Let's begin with the surface our binder covers. The target is a UspA domain-containing protein from Actinomycetes, and the site is a largely hydrophobic strand near its C-terminus, flanked by helices and loops. Everything I say about structures and binding comes from computation, and none of it has been measured.

Here is the target: MSVAVVHNSSDEGRKALGSALQQARATGTDLVVLHAYSGSPDPSSEAKEADAVEESIRASLSALGESEATWTLAAAQPDPDATTTLLALIEKSGAELLVVGSRHRSAVGKFLMGQSIQRLLLETPVPVLLVKS

And here is our starting design, a minibinder of 76 residues: SLADYVRFSGPYADVEPVPESLDVAVAKKDGEIVYVIAGYVDENGPSIALAFHRFRPGDSVEEHVERFERILDILN

Modelled complex:
């Protein structure tokens, strides 16, 4: 049983990570950070991306004052795309909640940003918490 | 209202408010509820977060709302 959060190195990704940590602590469950890699099949490039993602997560937790938090990374190459891969990772992690950060990009303040996030909201089998930056 | 915001912001044209203690709305397709949405919103939109969940035949709106209340209360 876990709380899953989609990795994003932005401010909204940091807020989502903080919110997911609050959820995991309140429910006594594990925190799993999800990432779909950029698509290079080269194992060397994947390892470097994994290291960079882990460093980004640690930096975000440090900025939140949560350097002592326990978490794991679940990541995979897109197959065939990032959203499909994230759905597979959600299933494999046994998550009971998915947390996603969202950025408002227009004056009208739209919460839903694009087809990838929209598909994730529609297809994820567990509740989705969409956190605004 | 939450229902107004979700209709404006998303792909769901058929969204109705639910008379619950939290800001809750349901999205319908062909007269049937397909999603439950909750959030703390004002006239300008969601203040911090929205919770979404797929609604299946046989589900209870009240059970979805209770789960969402717990999720959203943690953020406050």
């Amino acid at each position: 049983m876990s709380v899953a959060v989609v990795h994003n190195s932005s401010d909204e990704g940091r807020k989502a990570l903080g919110s997911a940590l609050q959820q995991a602590r309140a429910t006594g469950t594990d925190l799993v950070v999800l990432h779909a890699y950029s698509g290079s099949p080269d194992p060397s490039s994947e390892a470097k991306e994994a290291d960079a993602v882990e460093e980004s997560i640690r930096a975000s937790l440090s900025a939140l004052g949560e350097s002592e938090a326990t978490w794991t990374l679940a990541a995979a190459q897109p197959d065939p795309d990032a959203t499909t891969t994230l759905l597979a990772l959600i299933e494999k992690s046994g998550a009971e909640l998915l947390v996603v950060g969202s950025r408002h990009r227009s004056a009208v303040g739209k919460f839903l940003m694009g087809q990838s996030i929209q598909r994730l909201l529609l297809e994820t089998p567990v509740p989705v918490l969409l956190v605004k930056s | 209202s939450l229902a107004d915001y979700v209709r404006f912001s998303g792909p769901y044209a058929d969204v109705e408010p639910v008379p619950e203690s939290l800001d809750v709305a349901v999205a319908k397709k062909d007269g049937e509820i397909v999603y439950v949405i909750a959030g703390y919103v004002d006239e300008n939109g969601p203040s911090i977060a929205l919770a979404f969940h797929r609604f299946r035949p046989g589900d209870s709106v009240e059970e979805h709302v209770e789960r969402f209340e717990r999720i959203l209360d943690i953020l406050n």

The binder pairs its fourth strand with the target's strand, backbone to backbone. Its helix lies against the target's Gln22, Gln23 and Ala26, while a loop near its N-terminus reaches the target's Phe111, Gln118 and Leu122. Each design is made from the running best, initially this starting sequence, and a swap is carried forward only when its design ranks higher.

## Design 1: H53F

For the H53F variant, the predicted strength of binding holds steady. The binder's His53, on the fourth strand, rests against the target's Val126 and Pro127. Phenylalanine keeps only the proline contact, and other contacts come and go elsewhere. Either ring seems acceptable here, and with no gain, histidine stays.

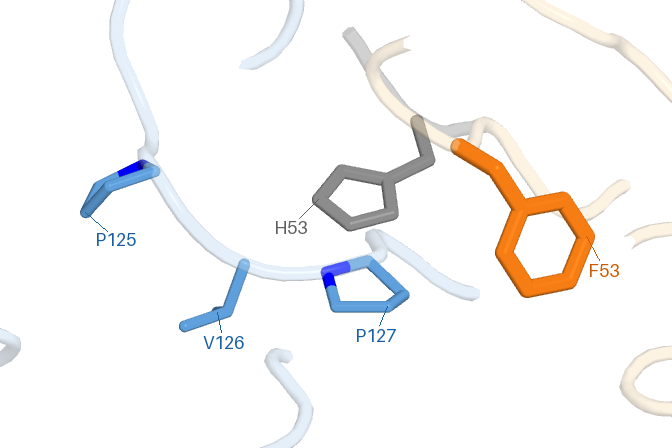
H53F beside the target's Pro125, Val126 and Pro127, with the old side chain in gray, the new one in orange and target residues in blue. Each close-up shows one of several predicted models, with close polar atoms joined by dashes; the description keeps to bonds found in a majority of the models.

## Design 2: A49S

A49S is predicted to be unfavorable for binding this target. The binder's Ala49, also on the fourth strand, only grazes the target's Leu129, Leu130 and Val131, and serine grazes the two leucines. Those contacts explain little, though a hydroxyl may be poorly satisfied in such greasy surroundings.

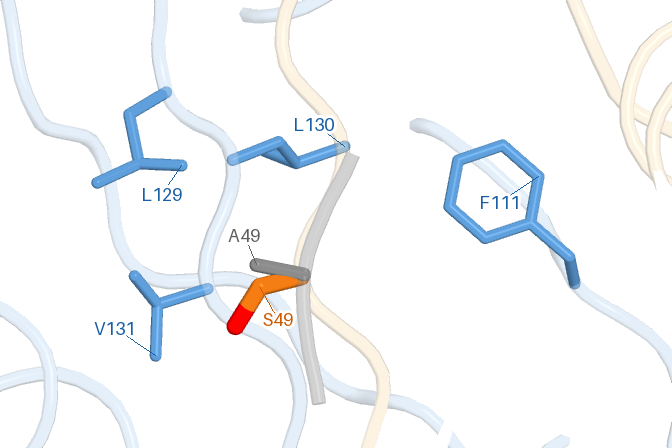
A49S with the target's Phe111, Leu129, Leu130 and Val131.

## Design 3: V15I and A51I

Here's what V15I and A51I do together: they leave the computed affinity about where it was. Binder position 15, in a loop, has no lasting target contact with either residue. On the fourth strand, Ile51 settles against the target's Leu129, which alanine only brushed. The extra bulk fits, but the pair brings no clear benefit and is left behind.

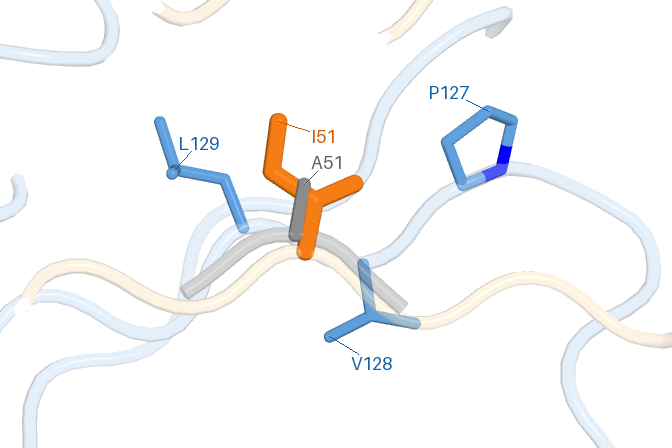
A51I with the target's Pro127, Val128 and Leu129.

## Design 4: I48M and I74W

With I48M and I74W, the binder is predicted to be looser than the running best. Its loop residue 48 keeps a backbone hydrogen bond to the target's Lys132. On the binder's helix, Ile74 lay against the target's Gln22, Gln23 and Ala26, and tryptophan trades Gln22 for Thr27. The large ring may fit that surface poorly, but either swap could be responsible.

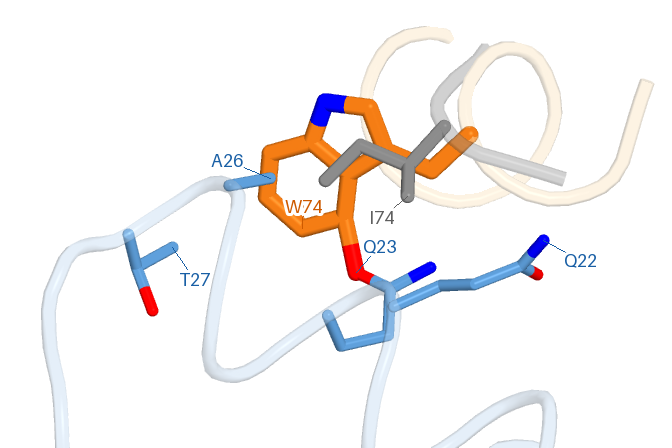
I74W with the target's Gln22, Gln23, Ala26 and Thr27.

## Design 5: P11Q and H53L

For the variant with P11Q and H53L, the modelled strength of binding shrinks sharply. The binder's Pro11, in the early loop, touched the target's Gln118, and its His53 touched Val126 and Pro127. The variant cannot be placed reliably, so we have no new contacts to inspect. Losing proline might slacken the loop, although we can't separate the two swaps.

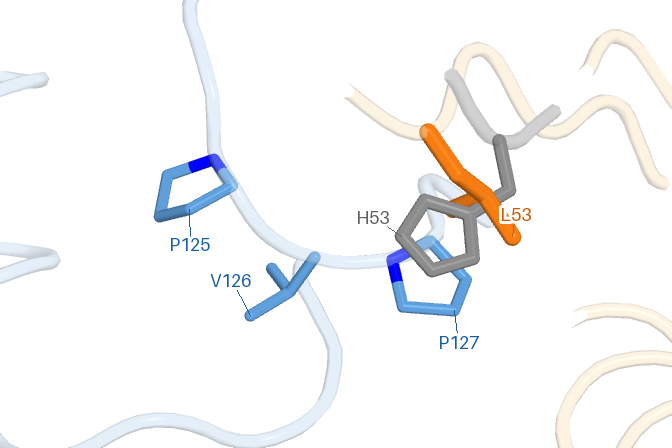
H53L with the target's Pro125, Val126 and Pro127.

## Design 6: S47A and A51E

S47A with A51E comes out strongly unfavorable in the prediction. The binder's loop residue Ser47 only skimmed the target's Lys132, and its Ala51 skimmed Val128 and Leu129. No trustworthy arrangement emerges for the variant. Since isoleucine was tolerated at 51, I suspect the cost of putting a charge against hydrophobic residues, but glutamate isn't tested alone.

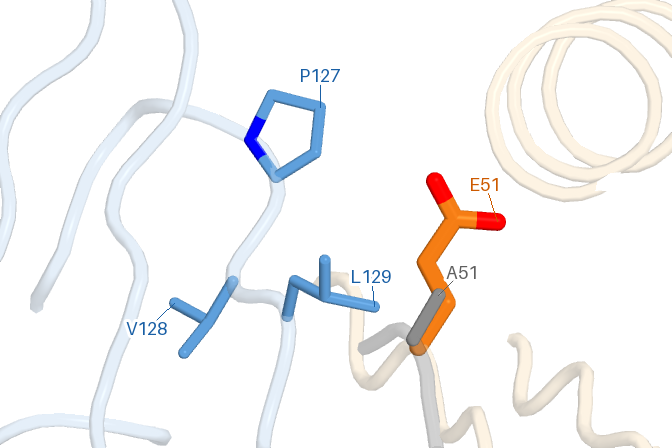
A51E, laid onto the earlier design's pose, with the target's Pro127, Val128 and Leu129.

## Design 7: V36P

What does V36P do to this binder? It greatly lowers the expected affinity. Val36 sits in the binder's third strand without any consistent target contact, and the variant has no dependable bound position. Proline lacks the backbone NH that strands use for pairing, so the damage is probably to the binder's own fold.

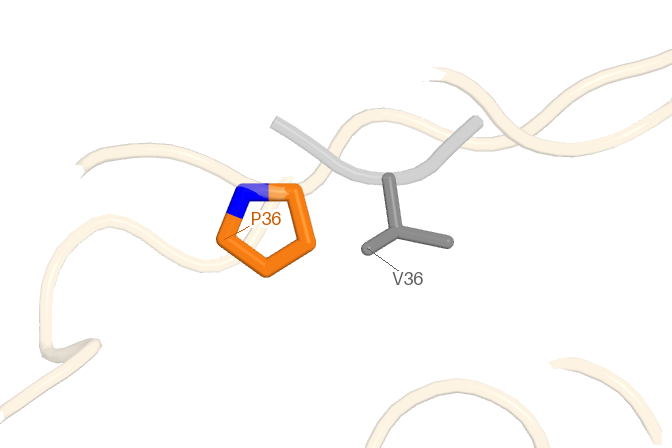
V36P, with no target residue near enough to be drawn.

## Design 8: L50S

L50S gives a binder predicted to be on par with the running best. Leu50, on the binder's fourth strand, leans on the target's Phe111 and shares a backbone hydrogen bond with Leu130. Serine loses the packing but keeps the bond, while the binder's early loop gains contacts with the target's Phe111 and Gln118. Those gains may compensate, or the leucine side chain may contribute little. We stay with leucine.

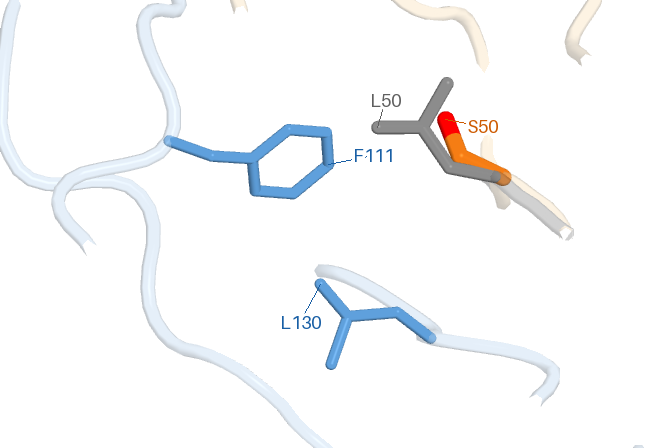
L50S with the target's Phe111 and Leu130.

## Design 9: L50K

For L50K, at the same position, the computed strength of binding drops. The binder shifts: Lys50 pairs its backbone with the target's Val128 instead of Leu130, lies against Leu121 and Val128, and hydrogen-bonds to the backbone of Leu121. The binder's Ile48 also loses its bond to the target's Lys132. So a small polar residue is tolerated here, while a long, charged one appears to pull the strands out of register.

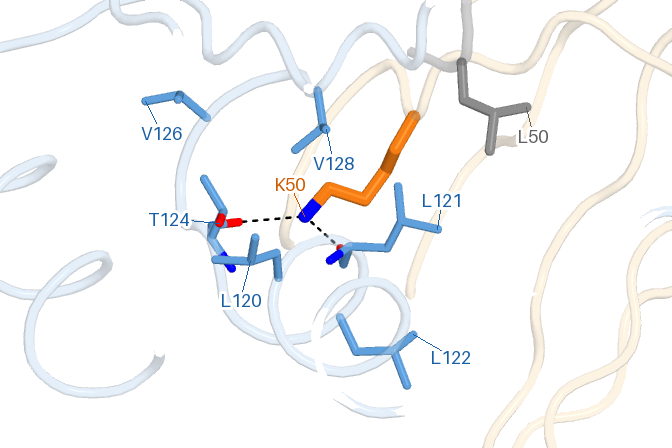
L50K, with the old binder laid onto the new pose, among the target's Leu120, Leu121, Leu122, Thr124, Val126 and Val128.

## Design 10: F68V

F68V has essentially no effect on predicted binding. Phe68, on the binder's helix, hardly reaches the target's Pro127, and valine makes no persistent contact at all. Despite some reshuffling elsewhere, this position looks peripheral to the interface, and the running best is unchanged.

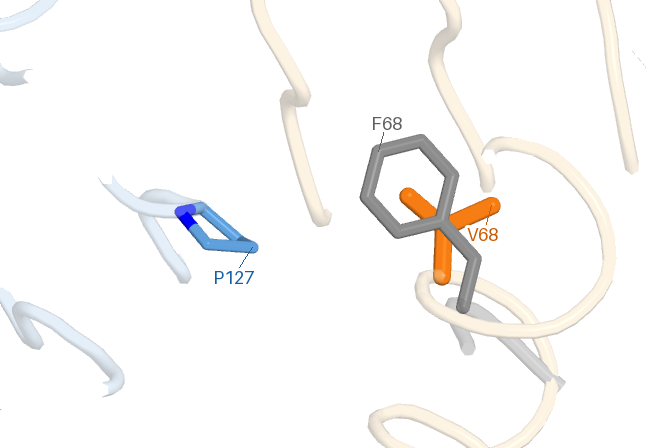
F68V with the target's Pro127.

## Design 11: R67W

Here's what R67W does, one residue earlier on the helix: it lowers the modelled affinity. The binder's Arg67 lies against the target's Pro127, and tryptophan keeps that contact and adds Leu97. The binder's His53 loses the target's Val126, but that also happened in designs that held level. The contacts don't explain this decline, so be wary of reading extra packing as improvement.

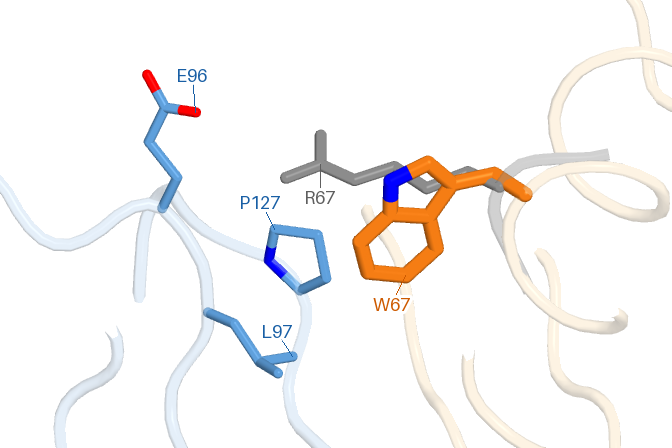
R67W with the target's Glu96, Leu97 and Pro127.

## Design 12: Y35R

With Y35R, the binder is expected to hold more loosely than the running best. Tyr35, on its third strand, presses against the target's Leu122 and hydrogen-bonds to that residue's backbone. Arginine does both too, though the binder's Leu50 loses touch with the target's Phe111. With the local contacts unchanged, my guess is that a positive charge suits this hydrophobic patch less well.

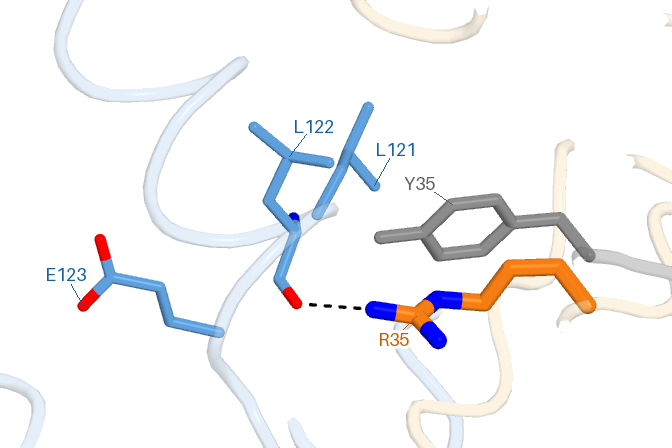
Y35R with the target's Leu121, Leu122 and Glu123.

## Design 13: I74F

For the I74F variant, predicted binding weakens. Phenylalanine keeps the target's Gln23 and Ala26 but loses Gln22, as tryptophan did, and the binder's neighboring Leu75 comes away from the target's Ser19. This time the swap stands alone, which supports the idea that isoleucine fits between these helices better than an aromatic ring.

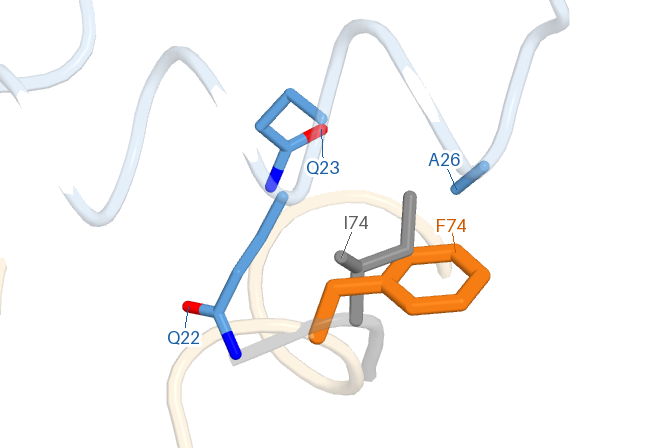
I74F with the target's Gln22, Gln23 and Ala26.

## Design 14: F52L and H53F

F52L with H53F is computed to be unfavorable. On the binder's fourth strand, Leu52 preserves the backbone bond to the target's Val128 but gives up the packing that phenylalanine made with Leu121. The binder's Phe53 again touches only Pro127. Because H53F alone was neutral, the loss probably comes from F52L, with leucine too short to replace the ring.

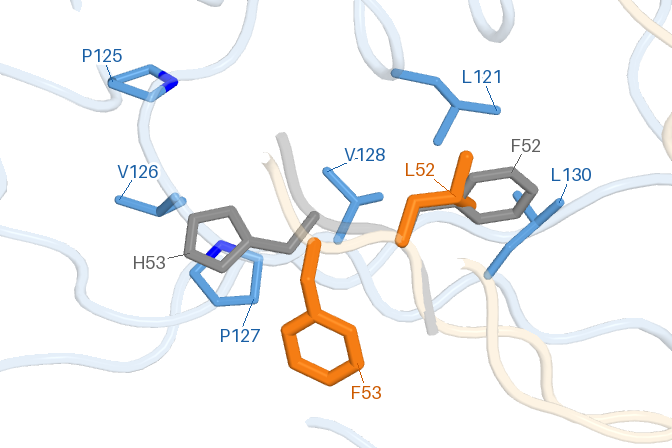
F52L and H53F with the target's Leu121, Pro125, Val126, Pro127, Val128 and Leu130.

## Design 15: I48D

Here's what I48D does to this binder: it raises the predicted affinity by a large margin. Ile48, in the loop leading into the fourth strand, offered just a backbone hydrogen bond to the target's Lys132. Aspartate keeps it and adds a salt bridge to the target's Lys15. An acid near two lysines plausibly explains the gain, although the binder's Arg54 also picks up the target's Leu122 and Pro125. This becomes the running best, and Asp48 is carried forward.

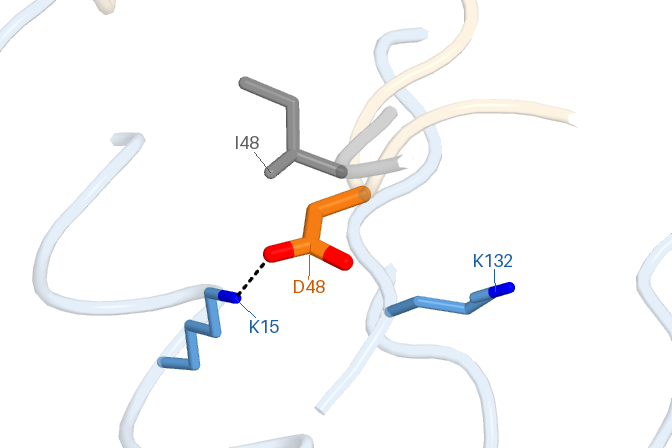
I48D with the target's Lys15 and Lys132.

## Design 16: I71V

Add I71V, and the binder is predicted to be far looser than the running best. There, Ile71 on the binder's helix nestles among the target's Leu97, Pro127 and Leu129, while its backbone hydrogen-bonds to Gln23. Valine keeps that bond and Leu129 but loses Leu97 and Pro127. Removing a single carbon seems to leave this hydrophobic patch underfilled, despite new contacts elsewhere. Isoleucine stays.

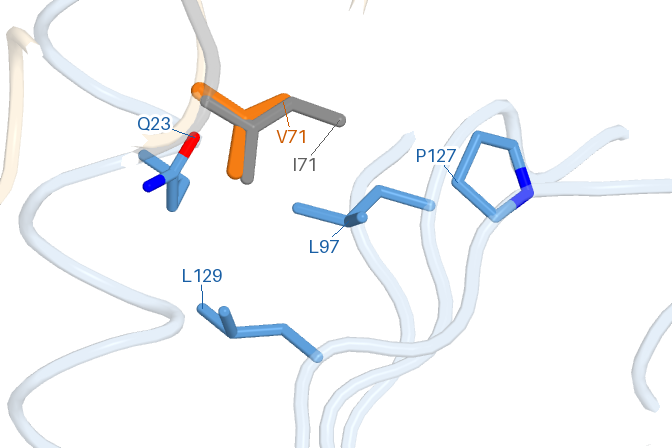
I71V with the target's Gln23, Leu97, Pro127 and Leu129.

## Design 17: R7E and Y35L

For the variant with R7E and Y35L, the modelled strength of binding grows. Arg7, in the binder's early loop, had no stable partner on the target, whereas glutamate forms a salt bridge with Lys110. On the binder's third strand, Leu35 meets the target's Leu121 where tyrosine met Leu122. The early loop also gains contacts with the target's Gly109, Phe111 and Met113. Charge pairing and hydrophobic fit may both help, but we can't divide the credit. Both swaps are kept.

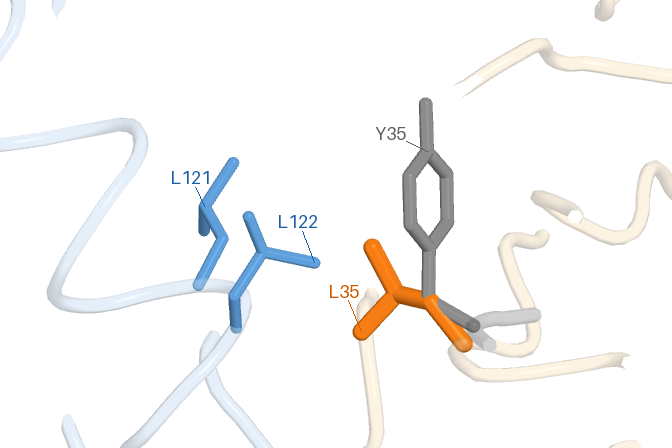
Y35L with the target's Leu121 and Leu122.

## What this target wants

The best design overall carries R7E, Y35L and I48D. It ranks far above the start, and its interface is predicted with confidence.

Here is its sequence: SLADYVEFSGPYADVEPVPESLDVAVAKKDGEIVLVIAGYVDENGPSDALAFHRFRPGDSVEEHVERFERILDILN

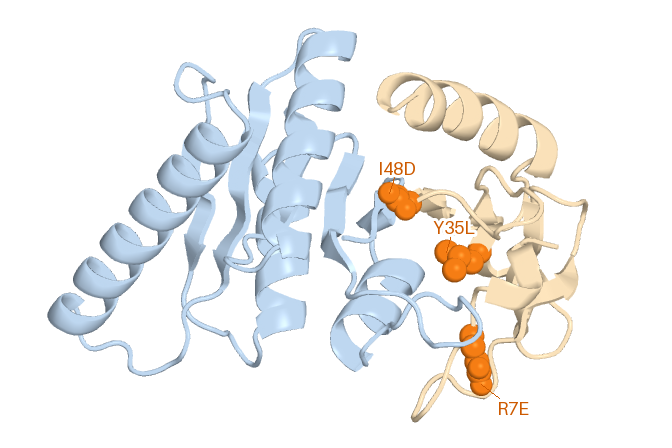
The whole final complex, with the target in pale blue, the binder in pale orange and the side chains from R7E, Y35L and I48D as orange spheres.

So what do the predictions favor? The foundation is backbone pairing, from binder positions 48, 50 and 52 to the target's Lys132, Leu130 and Val128. Around that, they favor hydrophobic side chains of particular sizes: Phe52 against the target's Leu121, Ile71 against its Leu97, Pro127 and Leu129, and Ile74 against its Gln22, Gln23 and Ala26.

They also favor acids facing the target's lysines. The clearest case is the binder's Asp48, which bridges to both Lys15 and Lys132 in the final design. Its Glu7, facing Lys110, and its hydrophobic Leu35 are supported only as a pair. There is some freedom elsewhere in the binder, with serine tolerated at 50, isoleucine at 51, phenylalanine at 53 and valine at 68.

Finally, the predictions argue against shrinking binder residues 52 or 71, and against aromatic rings at 74, tryptophan at 67, serine at 49 or proline at 36. They favor keeping charge away from the hydrophobic middle of the site, at binder positions 35, 50 and probably 51, and placing it where the target offers an opposite charge.